Student: How does a nanobody hold a surface where positively charged lysines and arginines are interspersed with oily aromatic rings? Burying a charge is costly, yet the rings are best kept from water. That is the problem at this site on proteasome activator subunit 4-like, from flowering plants (Mesangiospermae), possibly just one domain of the protein.

The target is: MHLYNAWLPPPVAEETKKEKDSFRTVLNSVKNSYKPDDPDSVYSTLKWISVLELFIKAKSELYLEDVAELVQFGIELFNISQNKLYAQVRWGNLLVRVLNKYRKKLAFKVQWRPLYDTLIHTHFTRNTGPEGWRLRQRHFQTITSLVRSCRRFFPAGSALEIWNEFW

The starting nanobody is: QVQLQESGGGLVQAGGSLRLSCAASGTTSTPNLMGWYRQAPGKEREFVAAIDWDGEPDYADSVKGRFTISRDNAKNTVYLQMNSLKPEDTAVYYCAVLTPVRGSGVLENYWGQGTQVTVSS

In silico complex, binder last:
Amino acid sequence: MHLYNAWLPPPVAEETKKEKDSFRTVLNSVKNSYKPDDPDSVYSTLKWISVLELFIKAKSELYLEDVAELVQFGIELFNISQNKLYAQVRWGNLLVRVLNKYRKKLAFKVQWRPLYDTLIHTHFTRNTGPEGWRLRQRHFQTITSLVRSCRRFFPAGSALEIWNEFW
Amino acid sequence: QVQLQESGGGLVQAGGSLRLSCAASGTTSTPNLMGWYRQAPGKEREFVAAIDWDGEPDYADSVKGRFTISRDNAKNTVYLQMNSLKPEDTAVYYCAVLTPVRGSGVLENYWGQGTQVTVSS
């Protein structure tokens, strides 16, 4: 029987730890950009999404507790952005990427009810403004993708689960 | 109320196998997810494996290829087949279930009390 070494070789382990520590710093910056008493401050968080995506795309995995914290925070921002479609699209798409990478590993570390409640009430949203059509289409695509990524976290037989099966 | 009963832990030599079981009772429907976490002395509880209601599994990298998760929905029971066990697999293994609460449909996490797995060299 070969014993598996639980830790990486020093150069790889140091590189992985540096990446994980850098992610924590970015996550703290994202959270500091949002002011709870000013919901419009969600727009100040959007500058960090491309950086967060780079960390999520990396081959190595981040600390699961940090990823869970990002997801829980992202759900909060997604939920308060229901009338801020661009912000909701941006945070929704990030959530999709994180959930697709980490899958069931996050299931027991995140409170799903707030996201479930929002998705139940947000199926098809249309803005009446001229610029709204393209954004509304992106929003619909984001909602659809998010439902697909999260369906295993919803009650069996829920409207969201049935809807996902048609799309 | 939802109750989780774990079994199958014990002492085994390195290279050996164990099969853990966890039966969920008091649920209103088939649990959305069932899974296993583990906690070694002095360490934080870590993810091992999870499986959804249609049988799709997910594993921690450290156990892929050695552990197999499965479930029997008729019995609301999840299993963890642990092969090629190593001393570093020594931990208390906790069953976890994500399922709706009776009457509301709200999803909640439930945890078992844990079963000890000890792998000697």

Tutor: All the structures and outcomes here come from modelling and are untested at the bench. Numbering runs sequentially along each chain, with no antibody scheme. Each variant is compared with the baseline, the best design so far. That is initially the starting nanobody, which has no reliably placed binding pose.

Student: What does Asp58Gln/Pro100Val do, in the binder's CDR2 and CDR3 loops?

Tutor: Computed binding goes down. The pair removes a negative charge and a ring that stiffens the backbone, but neither can be blamed separately. The pose is uncertain before and after, so contacts offer no explanation.

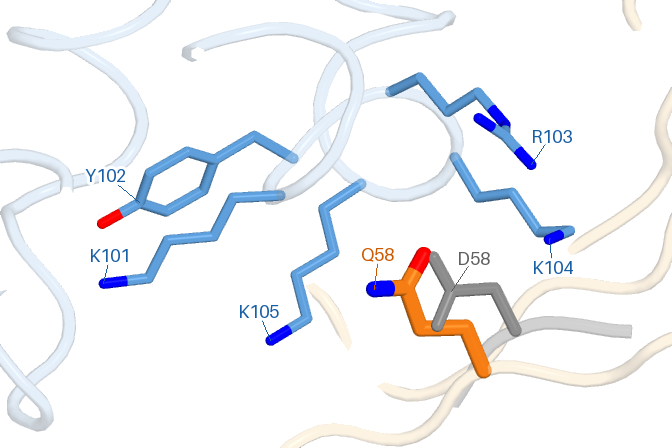
Asp58Gln near target Arg103, Lys104 and Lys105, with the old side chain gray, the new one orange and target residues blue. Dashes in these pictures mark polar contacts in a single prediction; some don't hold up in repeat predictions, and the text doesn't count them.

Student: And Asp52Glu, in CDR2?

Tutor: That is a predicted loss. The charge stays but reaches one carbon farther out. Length may matter here, though there is still no trustworthy pose to show why.

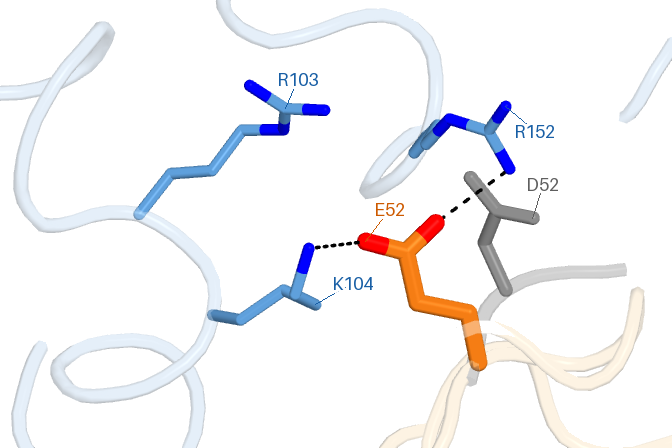
Asp52Glu with target Arg103, Lys104 and Arg152.

Student: What about Glu56Asn/Asp58Met, both in CDR2?

Tutor: The variant is predicted to bind more weakly. Both acids become neutral, which could lessen attraction to a basic surface. That is only an inference, as the pose remains unresolved.

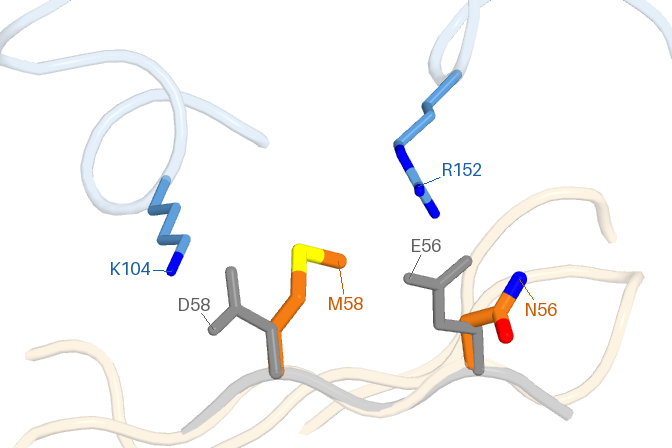
Glu56Asn/Asp58Met near target Lys104 and Arg152, with the old binder laid onto the new pose.

Student: How does Asn32Glu/Ala96Pro fare?

Tutor: Predicted binding is reduced. CDR1 gains an acid, while the base of CDR3 gains a proline, which cannot donate a backbone hydrogen bond. With no dependable contacts, either could be responsible.

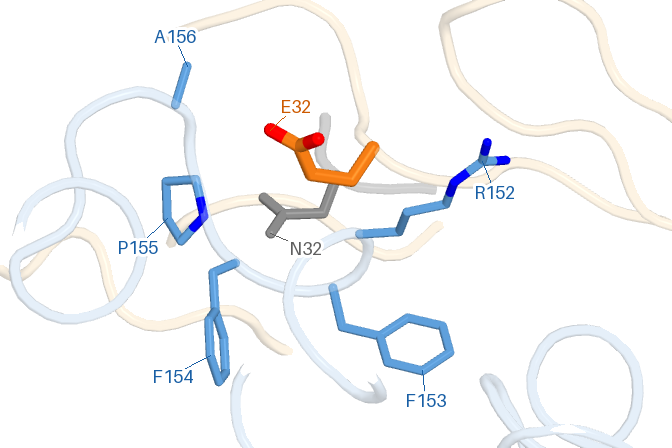
Asn32Glu beside the target stretch from Arg152 to Ala156.

Student: Suppose Ala96Trp is made alone?

Tutor: Computed binding falls. A methyl group becomes a bulky double ring, and the binder still finds no definite position. Proline and tryptophan may both fit poorly where alanine sits, but no contact confirms it.

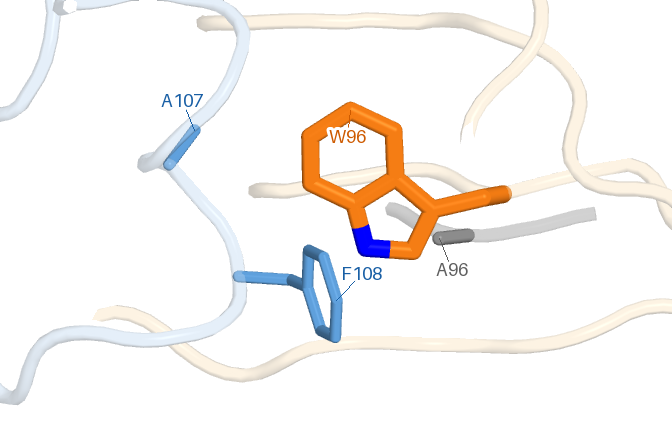
Ala96Trp with target Ala107 and Phe108.

Student: And Asp58Asn by itself?

Tutor: It gives a predicted loss, so the starting design remains the baseline. Asparagine has nearly the shape of aspartate without the charge. Every variant that neutralizes binder position 58 loses, suggesting that the charge is useful, although these uncertain poses cannot identify its partner.

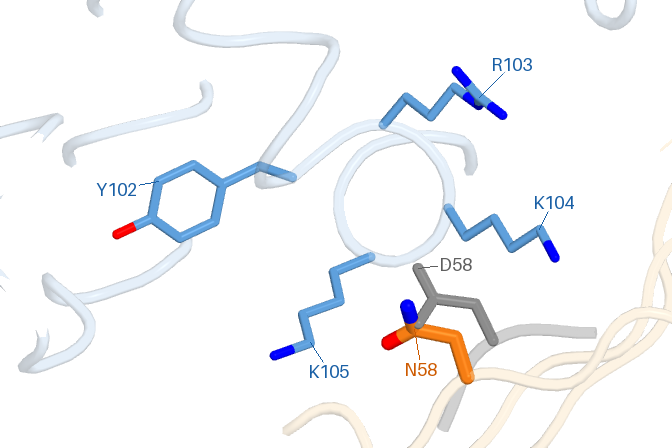
Asp58Asn near target Tyr102, Arg103, Lys104 and Lys105.

Student: What happens with Ser104Glu, in CDR3?

Tutor: Predicted binding is improved, and this becomes the baseline. The binder now adopts a pose clear enough to read, yet its Glu104 makes no consistent contact with the target. The contacts therefore leave the gain unexplained. General attraction to the basic site, or an effect on loop shape, is possible.

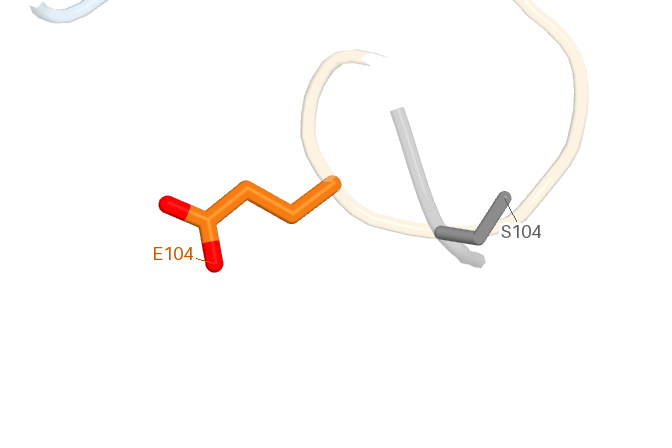
Ser104Glu, with no target residue close enough to be drawn.

Student: On that baseline, what does Pro100Trp do?

Tutor: It brings a large predicted loss. Binder Pro100 rests against target Pro155, and with tryptophan the pose becomes unreliable. Proline probably supplies both a compact nonpolar contact and a restraint on CDR3. The earlier loss involving valine fits that idea, though it includes a second change.

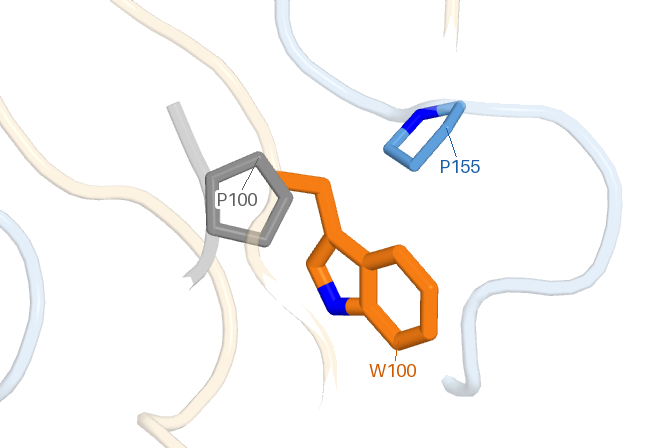
Pro100Trp with target Pro155.

Student: And Leu107Tyr, farther along CDR3?

Tutor: Computed binding drops sharply. Binder Leu107 lies against target Phe153, Phe154 and Pro155, while the tyrosine variant has no settled pose. This patch is nonpolar, so one possibility is that tyrosine's hydroxyl finds neither room nor a hydrogen-bond partner.

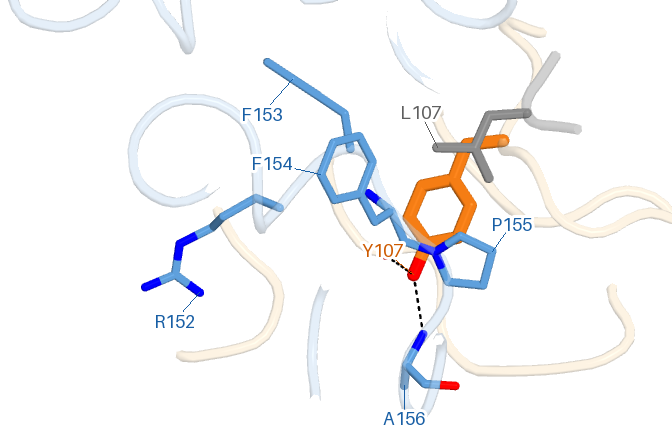
Leu107Tyr beside target Phe153, Phe154, Pro155 and their neighbours.

Student: What about Gly105Thr, in the same loop?

Tutor: This variant is predicted to bind more weakly. Glycine and threonine alike only graze target Tyr116 and Pro155. Elsewhere, binder Asn32 gains a hydrogen bond to the backbone of target Arg152, binder Glu104 forms a salt bridge with target Arg113, and binder Val106 meets target Tyr116. Binder Asp58, however, loses its packing against target Arg103. Those shifts do not clearly explain the loss; perhaps the loop needs glycine's backbone freedom.

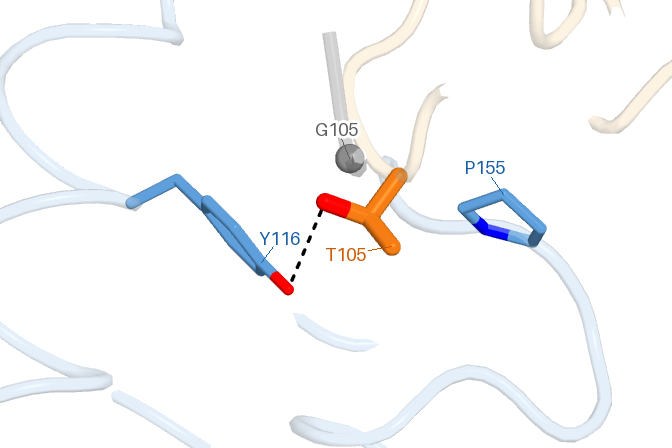
Gly105Thr with target Tyr116 and Pro155.

Student: How does Glu56Asp/Asn109Ser turn out?

Tutor: It is a predicted gain, and both changes enter the baseline. In CDR2, Glu56 forms a salt bridge with target Arg103, whereas the shorter Asp56 reaches target Lys104 as well. In CDR3, Asn109 lies against target Phe108 and hydrogen-bonds to its backbone, whereas serine only brushes it.

Binder Asp52 also gains a salt bridge with target Arg152, binder Asn32 bonds to that arginine's backbone, and binder Leu33 settles against it. Better charge pairing plausibly outweighs the lost hydrogen bond, but neither change can take the credit alone.

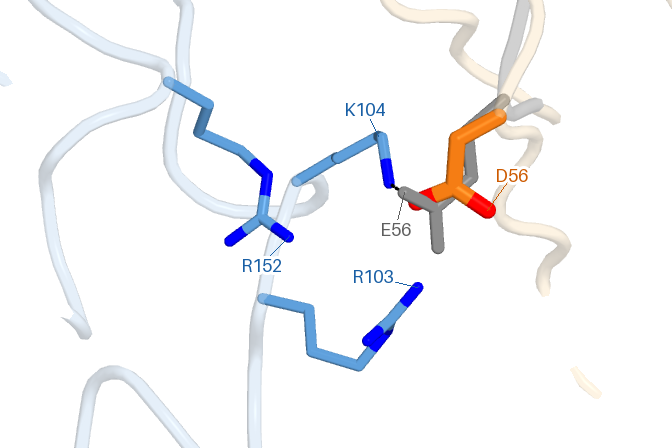
Glu56Asp with target Arg103, Lys104 and Arg152.

Student: What does Gly35Gln do, at the end of CDR1?

Tutor: Predicted binding is greatly reduced. Glycine makes only glancing contact with target Phe108, while glutamine presses against it and hydrogen-bonds to the backbone of target Lys104. Binder Ser109 also closes on Phe108, and binder Asp61 meets target Glu61.

But framework Tyr37 of the binder loses its hydrogen bond to the backbone of target Lys105 and its contact with target Lys109, and binder Leu33 leaves target Arg152. The added side chain seems to act as a wedge, making local contacts at the expense of the wider fit.

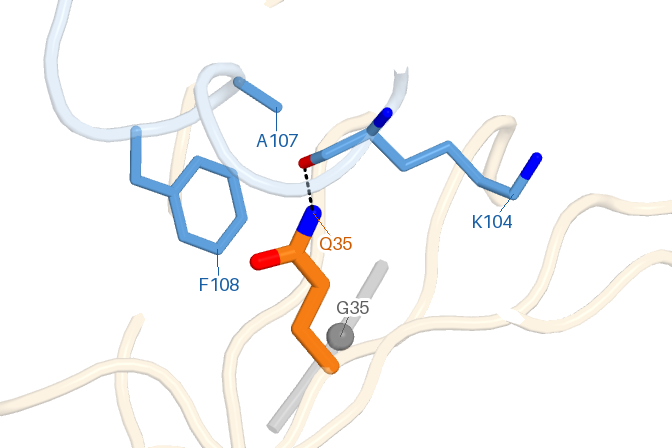
Gly35Gln with target Lys104, Ala107 and Phe108.

Student: And Asp52Gln?

Tutor: Computed binding goes down steeply. Binder Asp52 forms salt bridges with target Lys104 and Arg152; with neutral glutamine, no reliable pose remains. Since glutamate also loses here in the starting design, the position probably wants both a negative charge and a short reach.

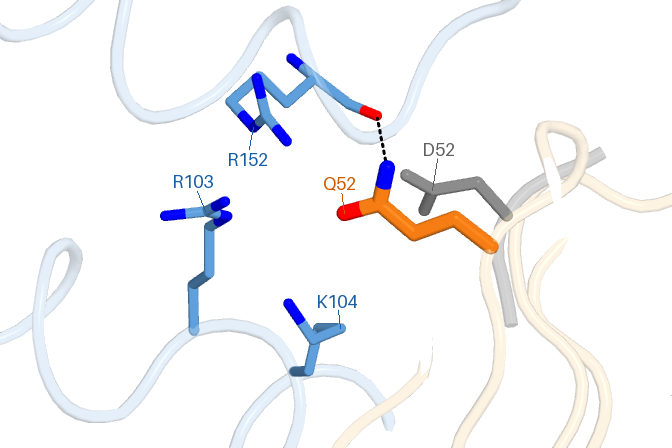
Asp52Gln with target Arg103, Lys104 and Arg152.

Student: What about Ala50Gln, nearby in CDR2?

Tutor: The predicted loss is large. Binder Ala50 lightly touches target Lys104 and Phe108, and glutamine leaves the pose undefined. A faint contact need not mean spare room: alanine's small size may be what lets the surfaces approach.

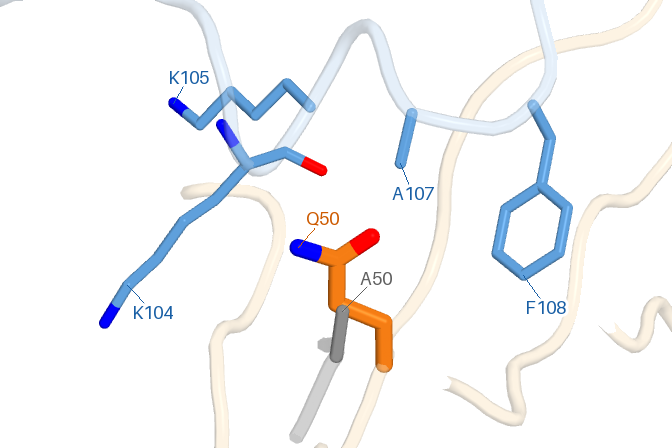
Ala50Gln with target Lys104, Lys105, Ala107 and Phe108.

Student: How does Leu107Phe fare?

Tutor: It is predicted to bind more tightly and is carried forward. Phenylalanine keeps leucine's contacts with target Phe154 and Pro155, gives up Phe153, and reaches Trp112 and Tyr116. Binder Asn32 switches its hydrogen bond from the backbone of target Arg152 to that of Phe153, and now lies against Phe154 and Pro155.

An aromatic ring appears to suit this nonpolar patch. Tyrosine differs only by its hydroxyl, which makes that group the likely cause of its loss, although the two are compared on different baselines.

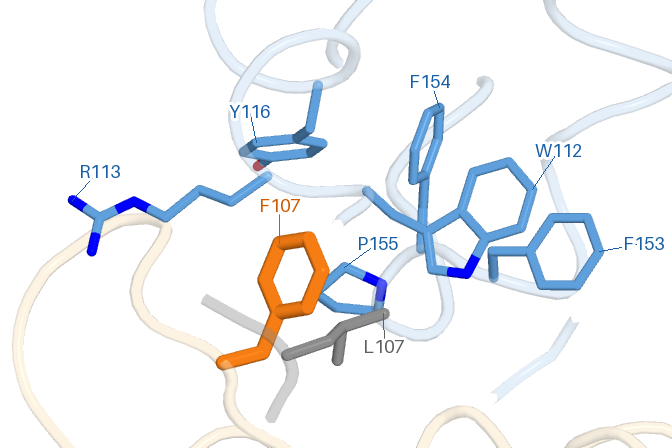
Leu107Phe with target Trp112, Tyr116, Phe154 and Pro155.

Student: And Val106Tyr/Ser109Thr, both in CDR3?

Tutor: Computed binding goes up, so both are kept. Binder position 106 contacts target Arg113 before and after, and position 109 likewise stays against target Phe108. A tyrosine ring can interact favorably with arginine's flat, charged end, and threonine adds a methyl group that could fit against phenylalanine. With the same partners, though, the contacts do not establish the reason or which change matters.

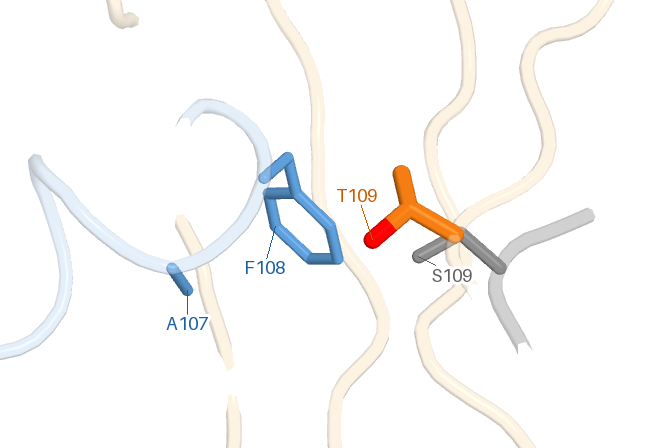
Ser109Thr with target Ala107 and Phe108.

Student: Which design is best overall?

Tutor: That one, carrying Glu56Asp/Ser104Glu/Val106Tyr/Leu107Phe/Asn109Thr relative to the start. Its predicted binding is greatly improved, and its modelled interface is well defined.

Its sequence is: QVQLQESGGGLVQAGGSLRLSCAASGTTSTPNLMGWYRQAPGKEREFVAAIDWDGDPDYADSVKGRFTISRDNAKNTVYLQMNSLKPEDTAVYYCAVLTPVRGEGYFETYWGQGTQVTVSS

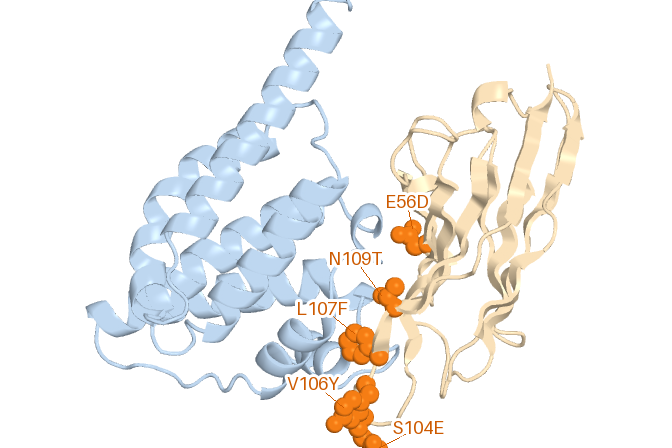
The whole final complex, with the target pale blue, the binder pale orange and side chains that differ from the start as orange spheres.

Student: So what does this target want from a binder?

Tutor: The predictions favor short acids facing its basic residues. In the binder's CDR2, Asp52 pairs with target Lys104 and Arg152, Asp54 with Arg152, Asp56 with Arg103 and Lys104, and Asp58 with Arg103. An acid is also favored at binder position 104, without a steady partner.

They favor nonpolar cover for its rings. Binder Phe107 sits among target Trp112, Tyr116, Phe154 and Pro155, with binder Pro100 also against Pro155. Target Phe108 is surrounded by binder Leu33, Tyr37, Ala96, Leu98, Thr109 and Trp111, while binder Tyr106 lies against target Arg113. Binder Asn32 and Tyr37 add hydrogen bonds to the target backbone.

In the binder, the predictions argue against neutralizing Asp52 or Asp58, lengthening Asp52, putting tryptophan in place of Pro100, or placing a hydroxyl on the ring at position 107. They also favor keeping Gly35, Ala50, Ala96 and Gly105 small, since a larger side chain can lower computed binding even when it makes new contacts.